# Editing a minibinder against a Chlorobaculum tepidum SSB domain

The target is the SSB domain of single-stranded DNA-binding protein 1 from Chlorobaculum tepidum.

Target sequence: LNKVMLIGHLGNDPERRETASGQSVVNFTLATSEGFKDSSGNLQERTEWHRIVAWGKLADICSQYLKKGRQVYIEGRLQTRSWDDNKTGDKKYATEIVCTDMQMLG

Starting binder sequence: SEEEAEALYDRLVARVEATEDLEEKIRMLNDIIDYFLDEADNSEDPDEAALLLMFATEALFMLEEVEEELRRARQ

In silico complex, binder last:
Amino acid sequence: LNKVMLIGHLGNDPERRETASGQSVVNFTLATSEGFKDSSGNLQERTEWHRIVAWGKLADICSQYLKKGRQVYIEGRLQTRSWDDNKTGDKKYATEIVCTDMQMLG
Amino acid sequence: SEEEAEALYDRLVARVEATEDLEEKIRMLNDIIDYFLDEADNSEDPDEAALLLMFATEALFMLEEVEEELRRARQ
Repeated sequence: LNKVMLIGHLGNDPERRETASGQSVVNFTLATSEGFKDSSGNLQERTEWHRIVAWGKLADICSQYLKKGRQVYIEGRLQTRSWDDNKTGDKKYATEIVCTDMQMLG
Repeated sequence: SEEEAEALYDRLVARVEATEDLEEKIRMLNDIIDYFLDEADNSEDPDEAALLLMFATEALFMLEEVEEELRRARQ
């Protein structure tokens, strides 16, 4: 099973692009936050940043209606990619969420 | 089926990897993206559709790498 469900706020306006054949794809970041107590008993907040990729009609909807700071529900799948750094040859990794459903929240 | 889609994707990627011409790789990768997006749109199985979208996304990543390589070759 590979499924992610997130509720969070956009970190940036969606960046819409088209492939050479005219297929829509969009990228944006999503911030999720949760509270915890630190070792001194003080309430703190931890924010995680997620990279979201959406295609087709979903990409168009995201691009048209979403703006930085909007709260959304995102459902998708994790996908980790790797590549070699051009300068050092070191292997680099990025994890993205391939979005399968988006719902605007309130 | 998911097994059939994965086998096809692997064969298409192998063809891209065997190709030396960067511009031809770009054309092949765009075709792969289009194919798997269309298959995802036509799939009635949400799990299969999600897998097909992941293949399209992986192909997009490969395309971006090849485009970067081509840009550097032209500098």

All structures and effects on binding described here are computed predictions, not laboratory measurements.

## Leu53Asn

In the Leu53Asn mutant, predicted recognition of the target is poorer. Leu53, on binder helix 3, only grazes the target's Trp55 and Val98, and the asparagine cannot be placed reliably. A polar amide probably suits these hydrophobic neighbours badly. The starting design remains the current lead.

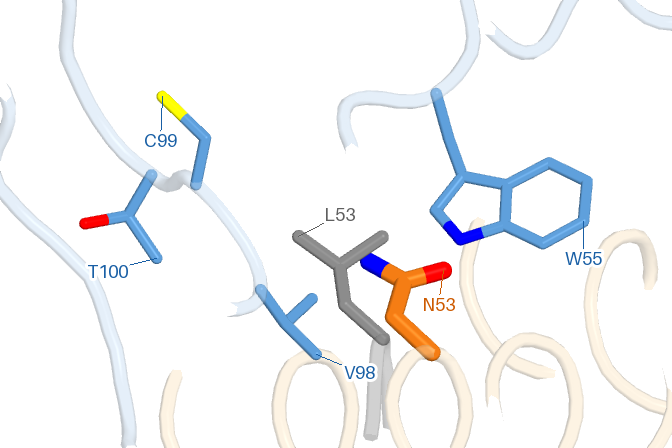
Leu53Asn near target Trp55 and Val98, with the old side chain gray, the new one orange and target residues blue. The close-ups each come from a single predicted structure, whose polar contacts are dashed; the description keeps to bonds found in a majority of the models.

## Met54His

If Met54His is made, the binder is expected to bind about equally well. Met54, on helix 3, lies against target Arg77, Gln79 and Val98. Histidine hydrogen-bonds to the first two but gives up Val98, apparently an even trade of nonpolar contact for polar. Methionine stays.

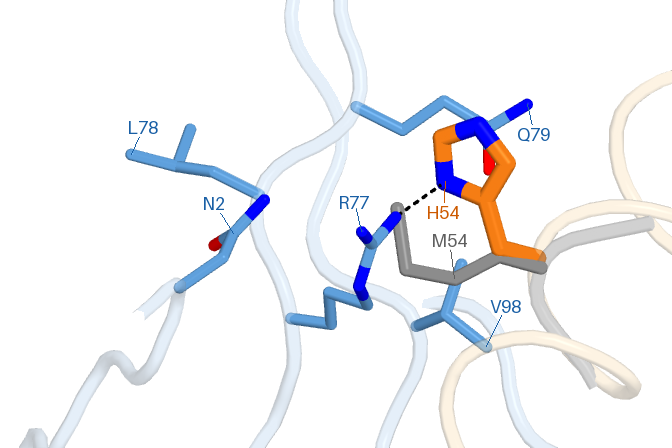
Met54His with target Arg77, Gln79 and Val98.

## Met54Phe

Met54Phe modifies the same position, and predicted affinity holds roughly steady. The ring's placement is uncertain, so we cannot say whether it replaces methionine's contacts. The edit is set aside.

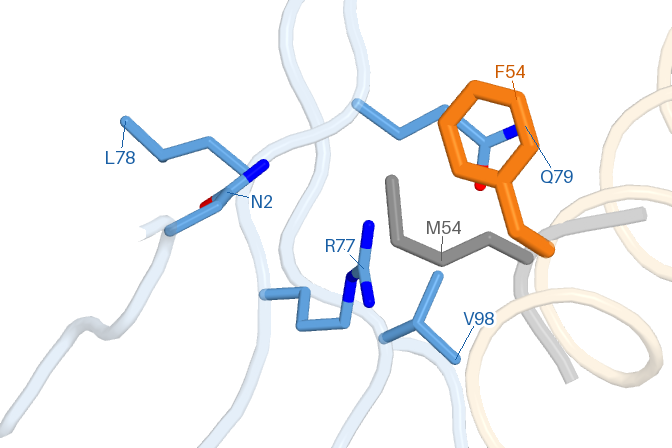
Met54Phe with target Arg77, Gln79 and Val98.

## Ala50Gln

As for Ala50Gln, the binder ends up with much the same modelled affinity. Ala50, on helix 3, already touches target Arg77. Glutamine also reaches the target's Thr100 and hydrogen-bonds to its Val98 backbone, but the cost of ordering a flexible side chain may cancel the gain. Alanine stays.

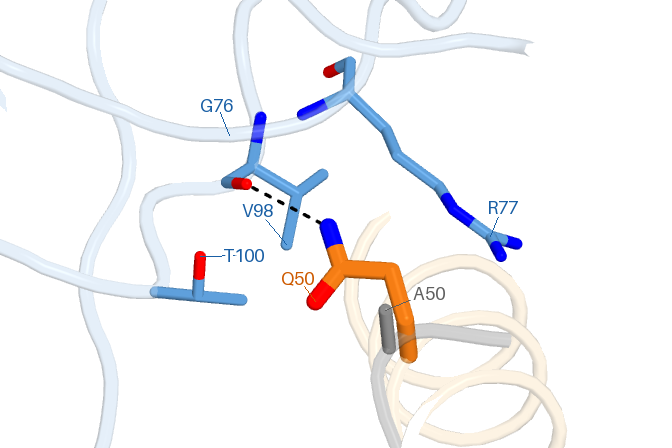
Ala50Gln with target Arg77, Val98 and Thr100.

## Leu37Val

The Leu37Val mutant is predicted to bind the target better. This helix 2 position meets target Gln23 and Trp55 with either side chain, so the differences lie around it. Binder Asp34 and Asp38 gain hydrogen bonds to Gln23, and binder Leu53 settles against Trp55. The shorter valine plausibly lets the helix sit closer. This becomes the current lead.

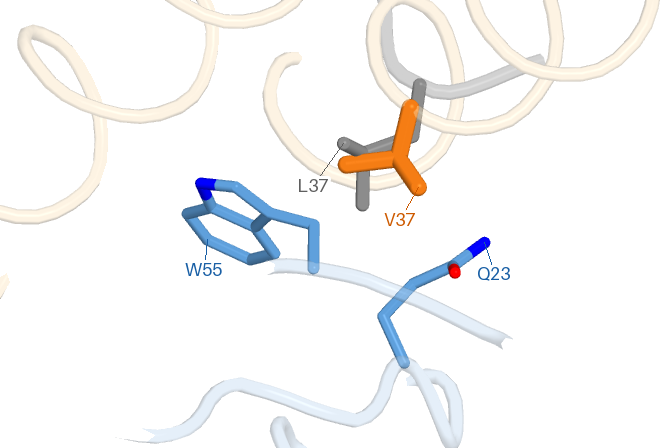
Leu37Val with target Gln23 and Trp55.

## Leu51Trp

In the Leu51Trp mutant, computed recognition is essentially intact. Like leucine, the indole on helix 3 only brushes target Arg77, so its bulk finds little use. Elsewhere, binder Asp34 trades its hydrogen bond with target Gln23 for one with Thr19. The current lead is unchanged.

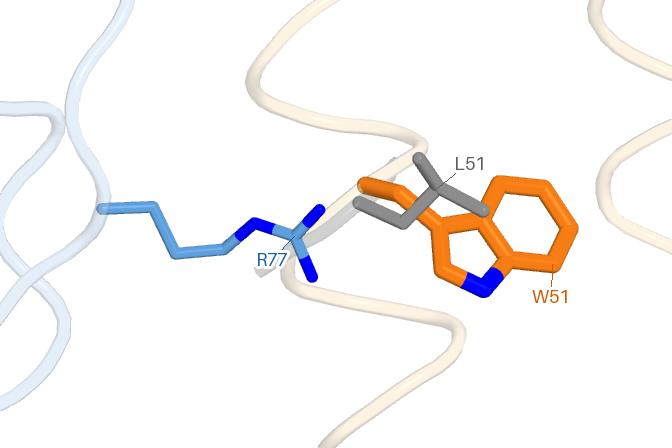
Leu51Trp with target Arg77.

## Asn30Asp

If Asn30Asp is made, the binder is predicted to bind better. Asn30, on helix 2, simply rests against target Ala20. Aspartate hydrogen-bonds to the target's backbone at Ala20 and Ser21 and to the Ser21 side chain, while binder Asp47 gains a salt bridge to target Arg77. A carboxylate is a strong acceptor for backbone amides and hydroxyls, which likely explains its fit to this loop. The edit is carried forward.

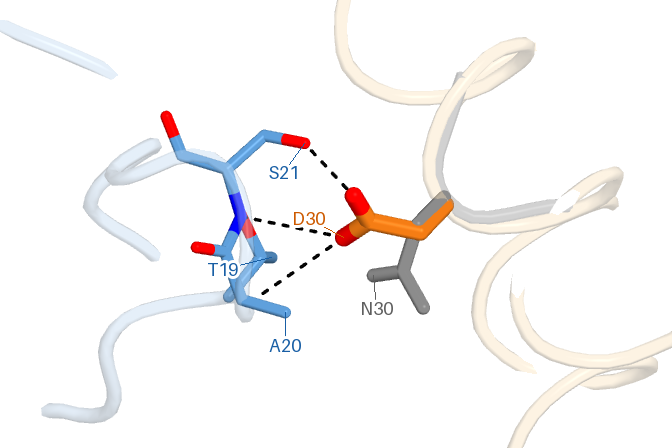
Asn30Asp with target Thr19, Ala20 and Ser21.

## Glu6Arg + Leu52Tyr + Leu53Val + Leu60Phe

With Glu6Arg + Leu52Tyr + Leu53Val + Leu60Phe, predicted affinity rises slightly. Binder positions 6 and 52 make no lasting target contact before or after. On helix 3, Val53 adds target Val98 to its Trp55 contact, and Phe60 keeps Trp55 while exchanging target Val25 for Arg17. Binder Asp41 also engages target Gly56 and Lys57. An aromatic ring should suit arginine and tryptophan neighbours, but no single edit can take the credit. All four enter the current lead.

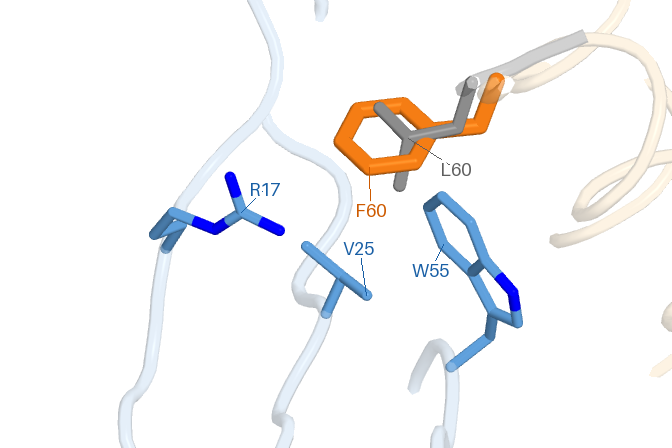
Leu60Phe with target Arg17, Val25 and Trp55.

## Ala49Leu + Glu58Gly + Phe61Tyr

As for Ala49Leu + Glu58Gly + Phe61Tyr, all on helix 3, the binder ends up binding better in the prediction. Leu49 reaches target Thr100, where alanine had no steady partner, and position 58 remains marginal. Phe61 leaned on target Arg81; tyrosine keeps that contact, adds the target's Gln79 and hydrogen-bonds to its Glu96. The new hydroxyl is an attractive explanation, though it is not tested alone. All three edits are kept.

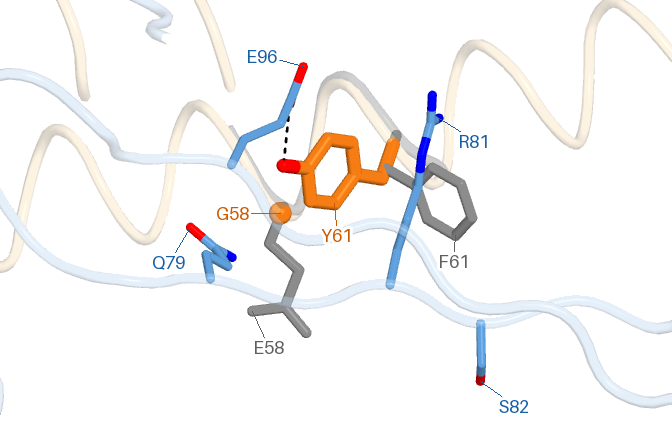
Phe61Tyr and Glu58Gly with target Gln79, Arg81 and Glu96.

## Leu51Ala + Glu65Asp

The Leu51Ala + Glu65Asp mutant is predicted to bind slightly better. Binder position 51 has no steady contact either way. Further along helix 3, Glu65 only skimmed target Ser82, whereas Asp65 forms a salt bridge with target Arg81. The shorter acid may place its charge better, but the two edits cannot be separated. Both join the current lead.

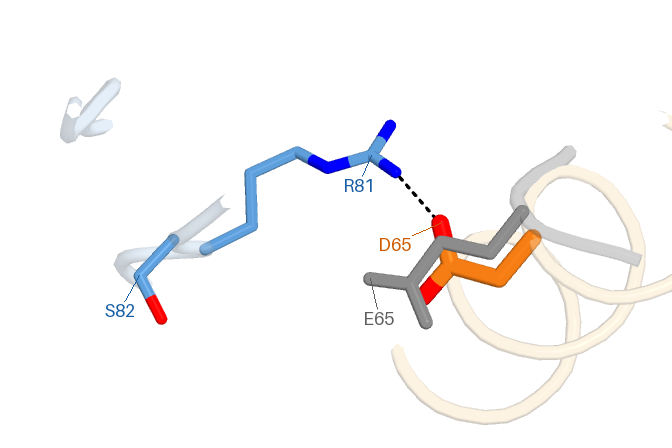
Glu65Asp with target Arg81 and Ser82.

## Glu2Trp + Asp31Pro + Phe60Trp

In the Glu2Trp + Asp31Pro + Phe60Trp mutant, modelled recognition is far poorer. Binder positions 2 and 31 lose only glancing contacts, and Trp60 adds target Thr19 and Val25 to Arg17 and Trp55, so contacts do not explain the drop. Proline lacks the amide hydrogen a helix needs and may distort helix 2 beside Asp30, although crowding by Trp60 is also possible. None is kept.

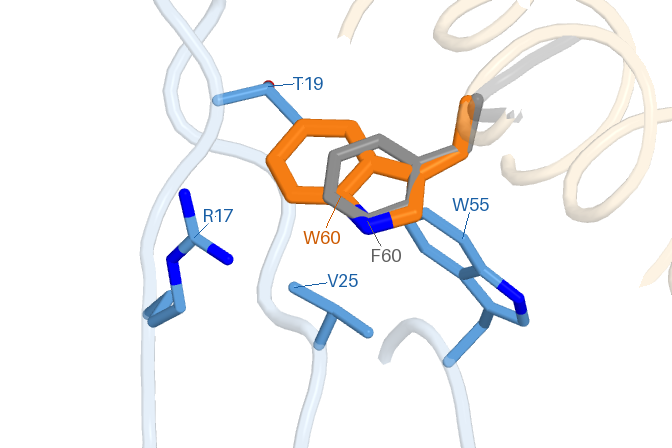
Phe60Trp with target Arg17, Thr19, Val25 and Trp55.

## Glu2Pro

If Glu2Pro is made, the binder is expected to bind about as well. Glu2 has only a faint contact with target Arg77, and proline has no steady one. Binder Asp47 loses its salt bridge and Phe60 leaves target Arg17, without evident cost. Proline is generally tolerated at the start of a helix, as here in helix 1. The current lead stands.

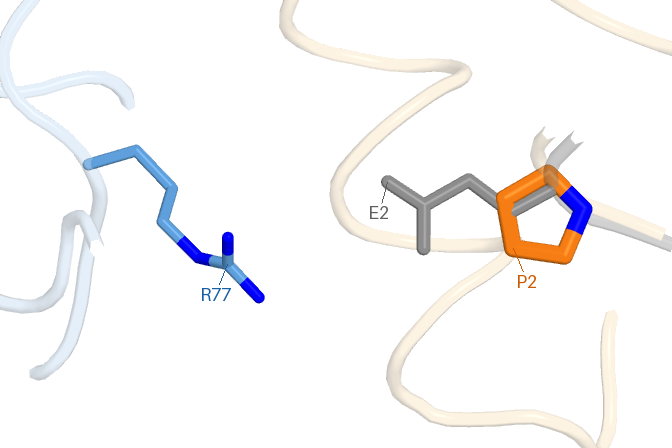
Glu2Pro with target Arg77.

## Asp38Asn

Asp38Asn removes a charge from helix 2, and computed affinity holds about steady. Both side chains hydrogen-bond to target Gln23, a neutral partner that seems not to need an acid. Binder Asp65 also loses its salt bridge, suggesting that this pairing contributes modestly at most. Aspartate stays.

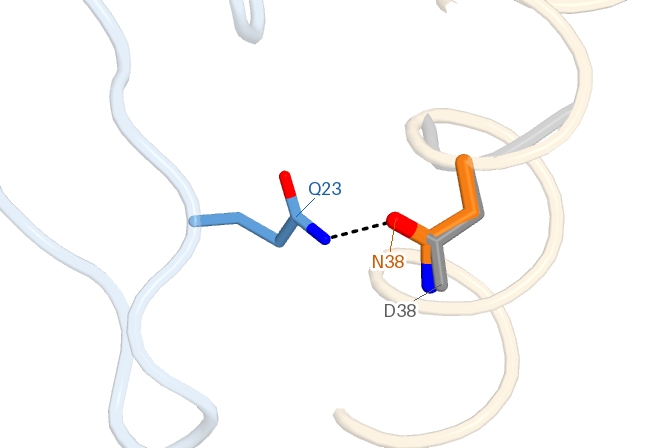
Asp38Asn with target Gln23.

## Asp30Asn + Val53Asn + Glu64Asn

As for Asp30Asn + Val53Asn + Glu64Asn, predicted binding ends up far worse. Binder Asn30 loses the hydrogen bonds to target Ala20 and Ser21. Asn53 trades nonpolar contact with target Val98 for a hydrogen bond to the neighbouring Cys99 backbone. Asn64, on helix 3, gives up salt bridges to target Arg17 and Arg81, and those from binder Asp47 and Asp65 vanish too. Asparagine has already fared worse at 30 and 53 individually, so the damage is probably shared. The mutant is discarded.

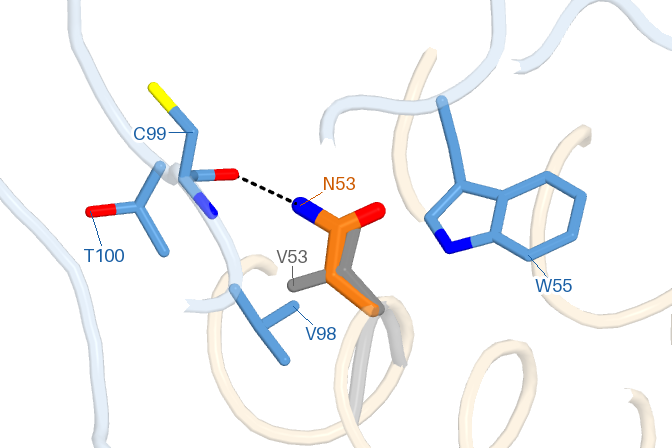
Val53Asn with target Trp55, Val98 and Cys99.

## Asp30Asn + Phe60Leu

The Asp30Asn + Phe60Leu mutant, which restores two starting residues, is predicted to bind worse. Asn30 again lets go of the target loop, and Leu60 keeps target Trp55 but loses Arg17. New contacts from binder Val53 and Ala56 to Trp55 evidently do not compensate. The earlier single edit implicates position 30, leaving the share of position 60 uncertain. Neither edit is kept.

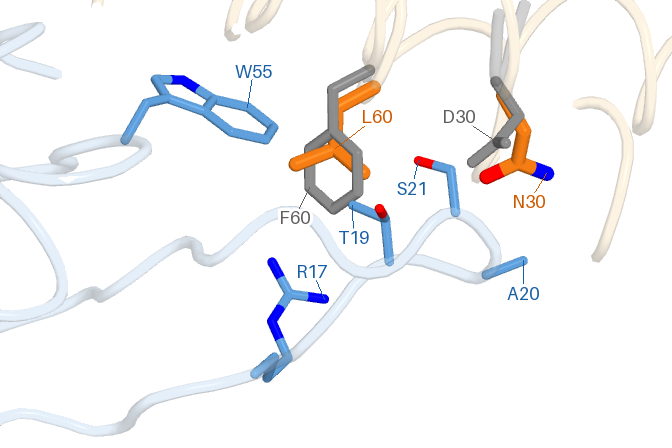
Asp30Asn and Phe60Leu with target Arg17, Ala20, Ser21 and Trp55.

## Val66Ala

In the Val66Ala mutant, predicted recognition is about the same. Neither side chain at this helix 3 position makes a lasting target contact, which is presumably why trimming it matters little. Valine stays.

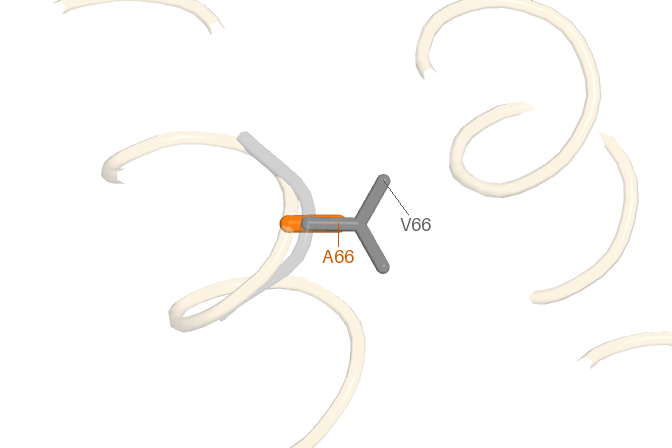
Val66Ala, with no target residue close enough to draw.

## The final design and what this target wants

The best design is the lead reached with Leu51Ala + Glu65Asp, and it is predicted to bind far better than the start. Altogether it carries Glu6Arg + Asn30Asp + Leu37Val + Ala49Leu + Leu51Ala + Leu52Tyr + Leu53Val + Glu58Gly + Leu60Phe + Phe61Tyr + Glu65Asp.

Final binder sequence: SEEEARALYDRLVARVEATEDLEEKIRMLDDIIDYFVDEADNSEDPDELAAYVMFATGAFYMLEDVEEELRRARQ

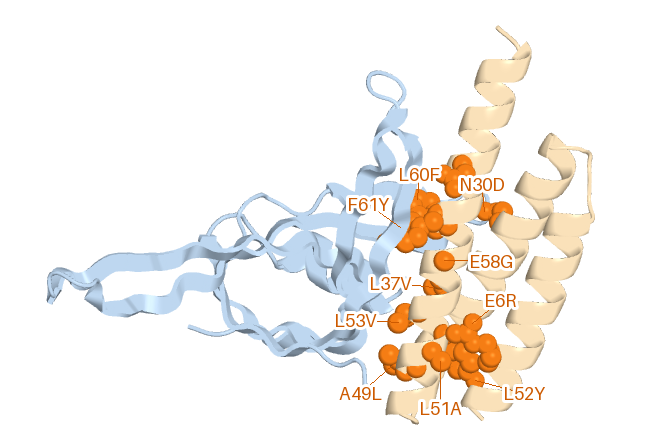
The final complex, with the target pale blue, the binder pale orange and side chains that differ from the start as orange spheres.

The predictions favor a largely nonpolar centre on binder helices 2 and 3, where Ile33, Val37, Val53, Met54, Thr57 and Phe60 cover target Trp55 and Val98. The clearest preferences, each isolated by a single edit, are the compact valine at binder position 37 and an aspartate at 30 to hold the target's Ala20 and Ser21 loop.

Around that centre they favor hydrogen-bonding groups at binder positions 34 and 38, facing target Gln23. With less certainty, because the edits came in groups, they favor leucine at 49 against target Thr100, phenylalanine at 60 beside target Arg17, tyrosine at 61 reaching target Glu96, and acids at 64 and 65 near the target's arginines. Binder positions 2, 50, 51, 54 and 66 tolerate the single edits tried without benefiting. The predictions argue against asparagine at 30 or 53 and, more tentatively, against proline within helix 2.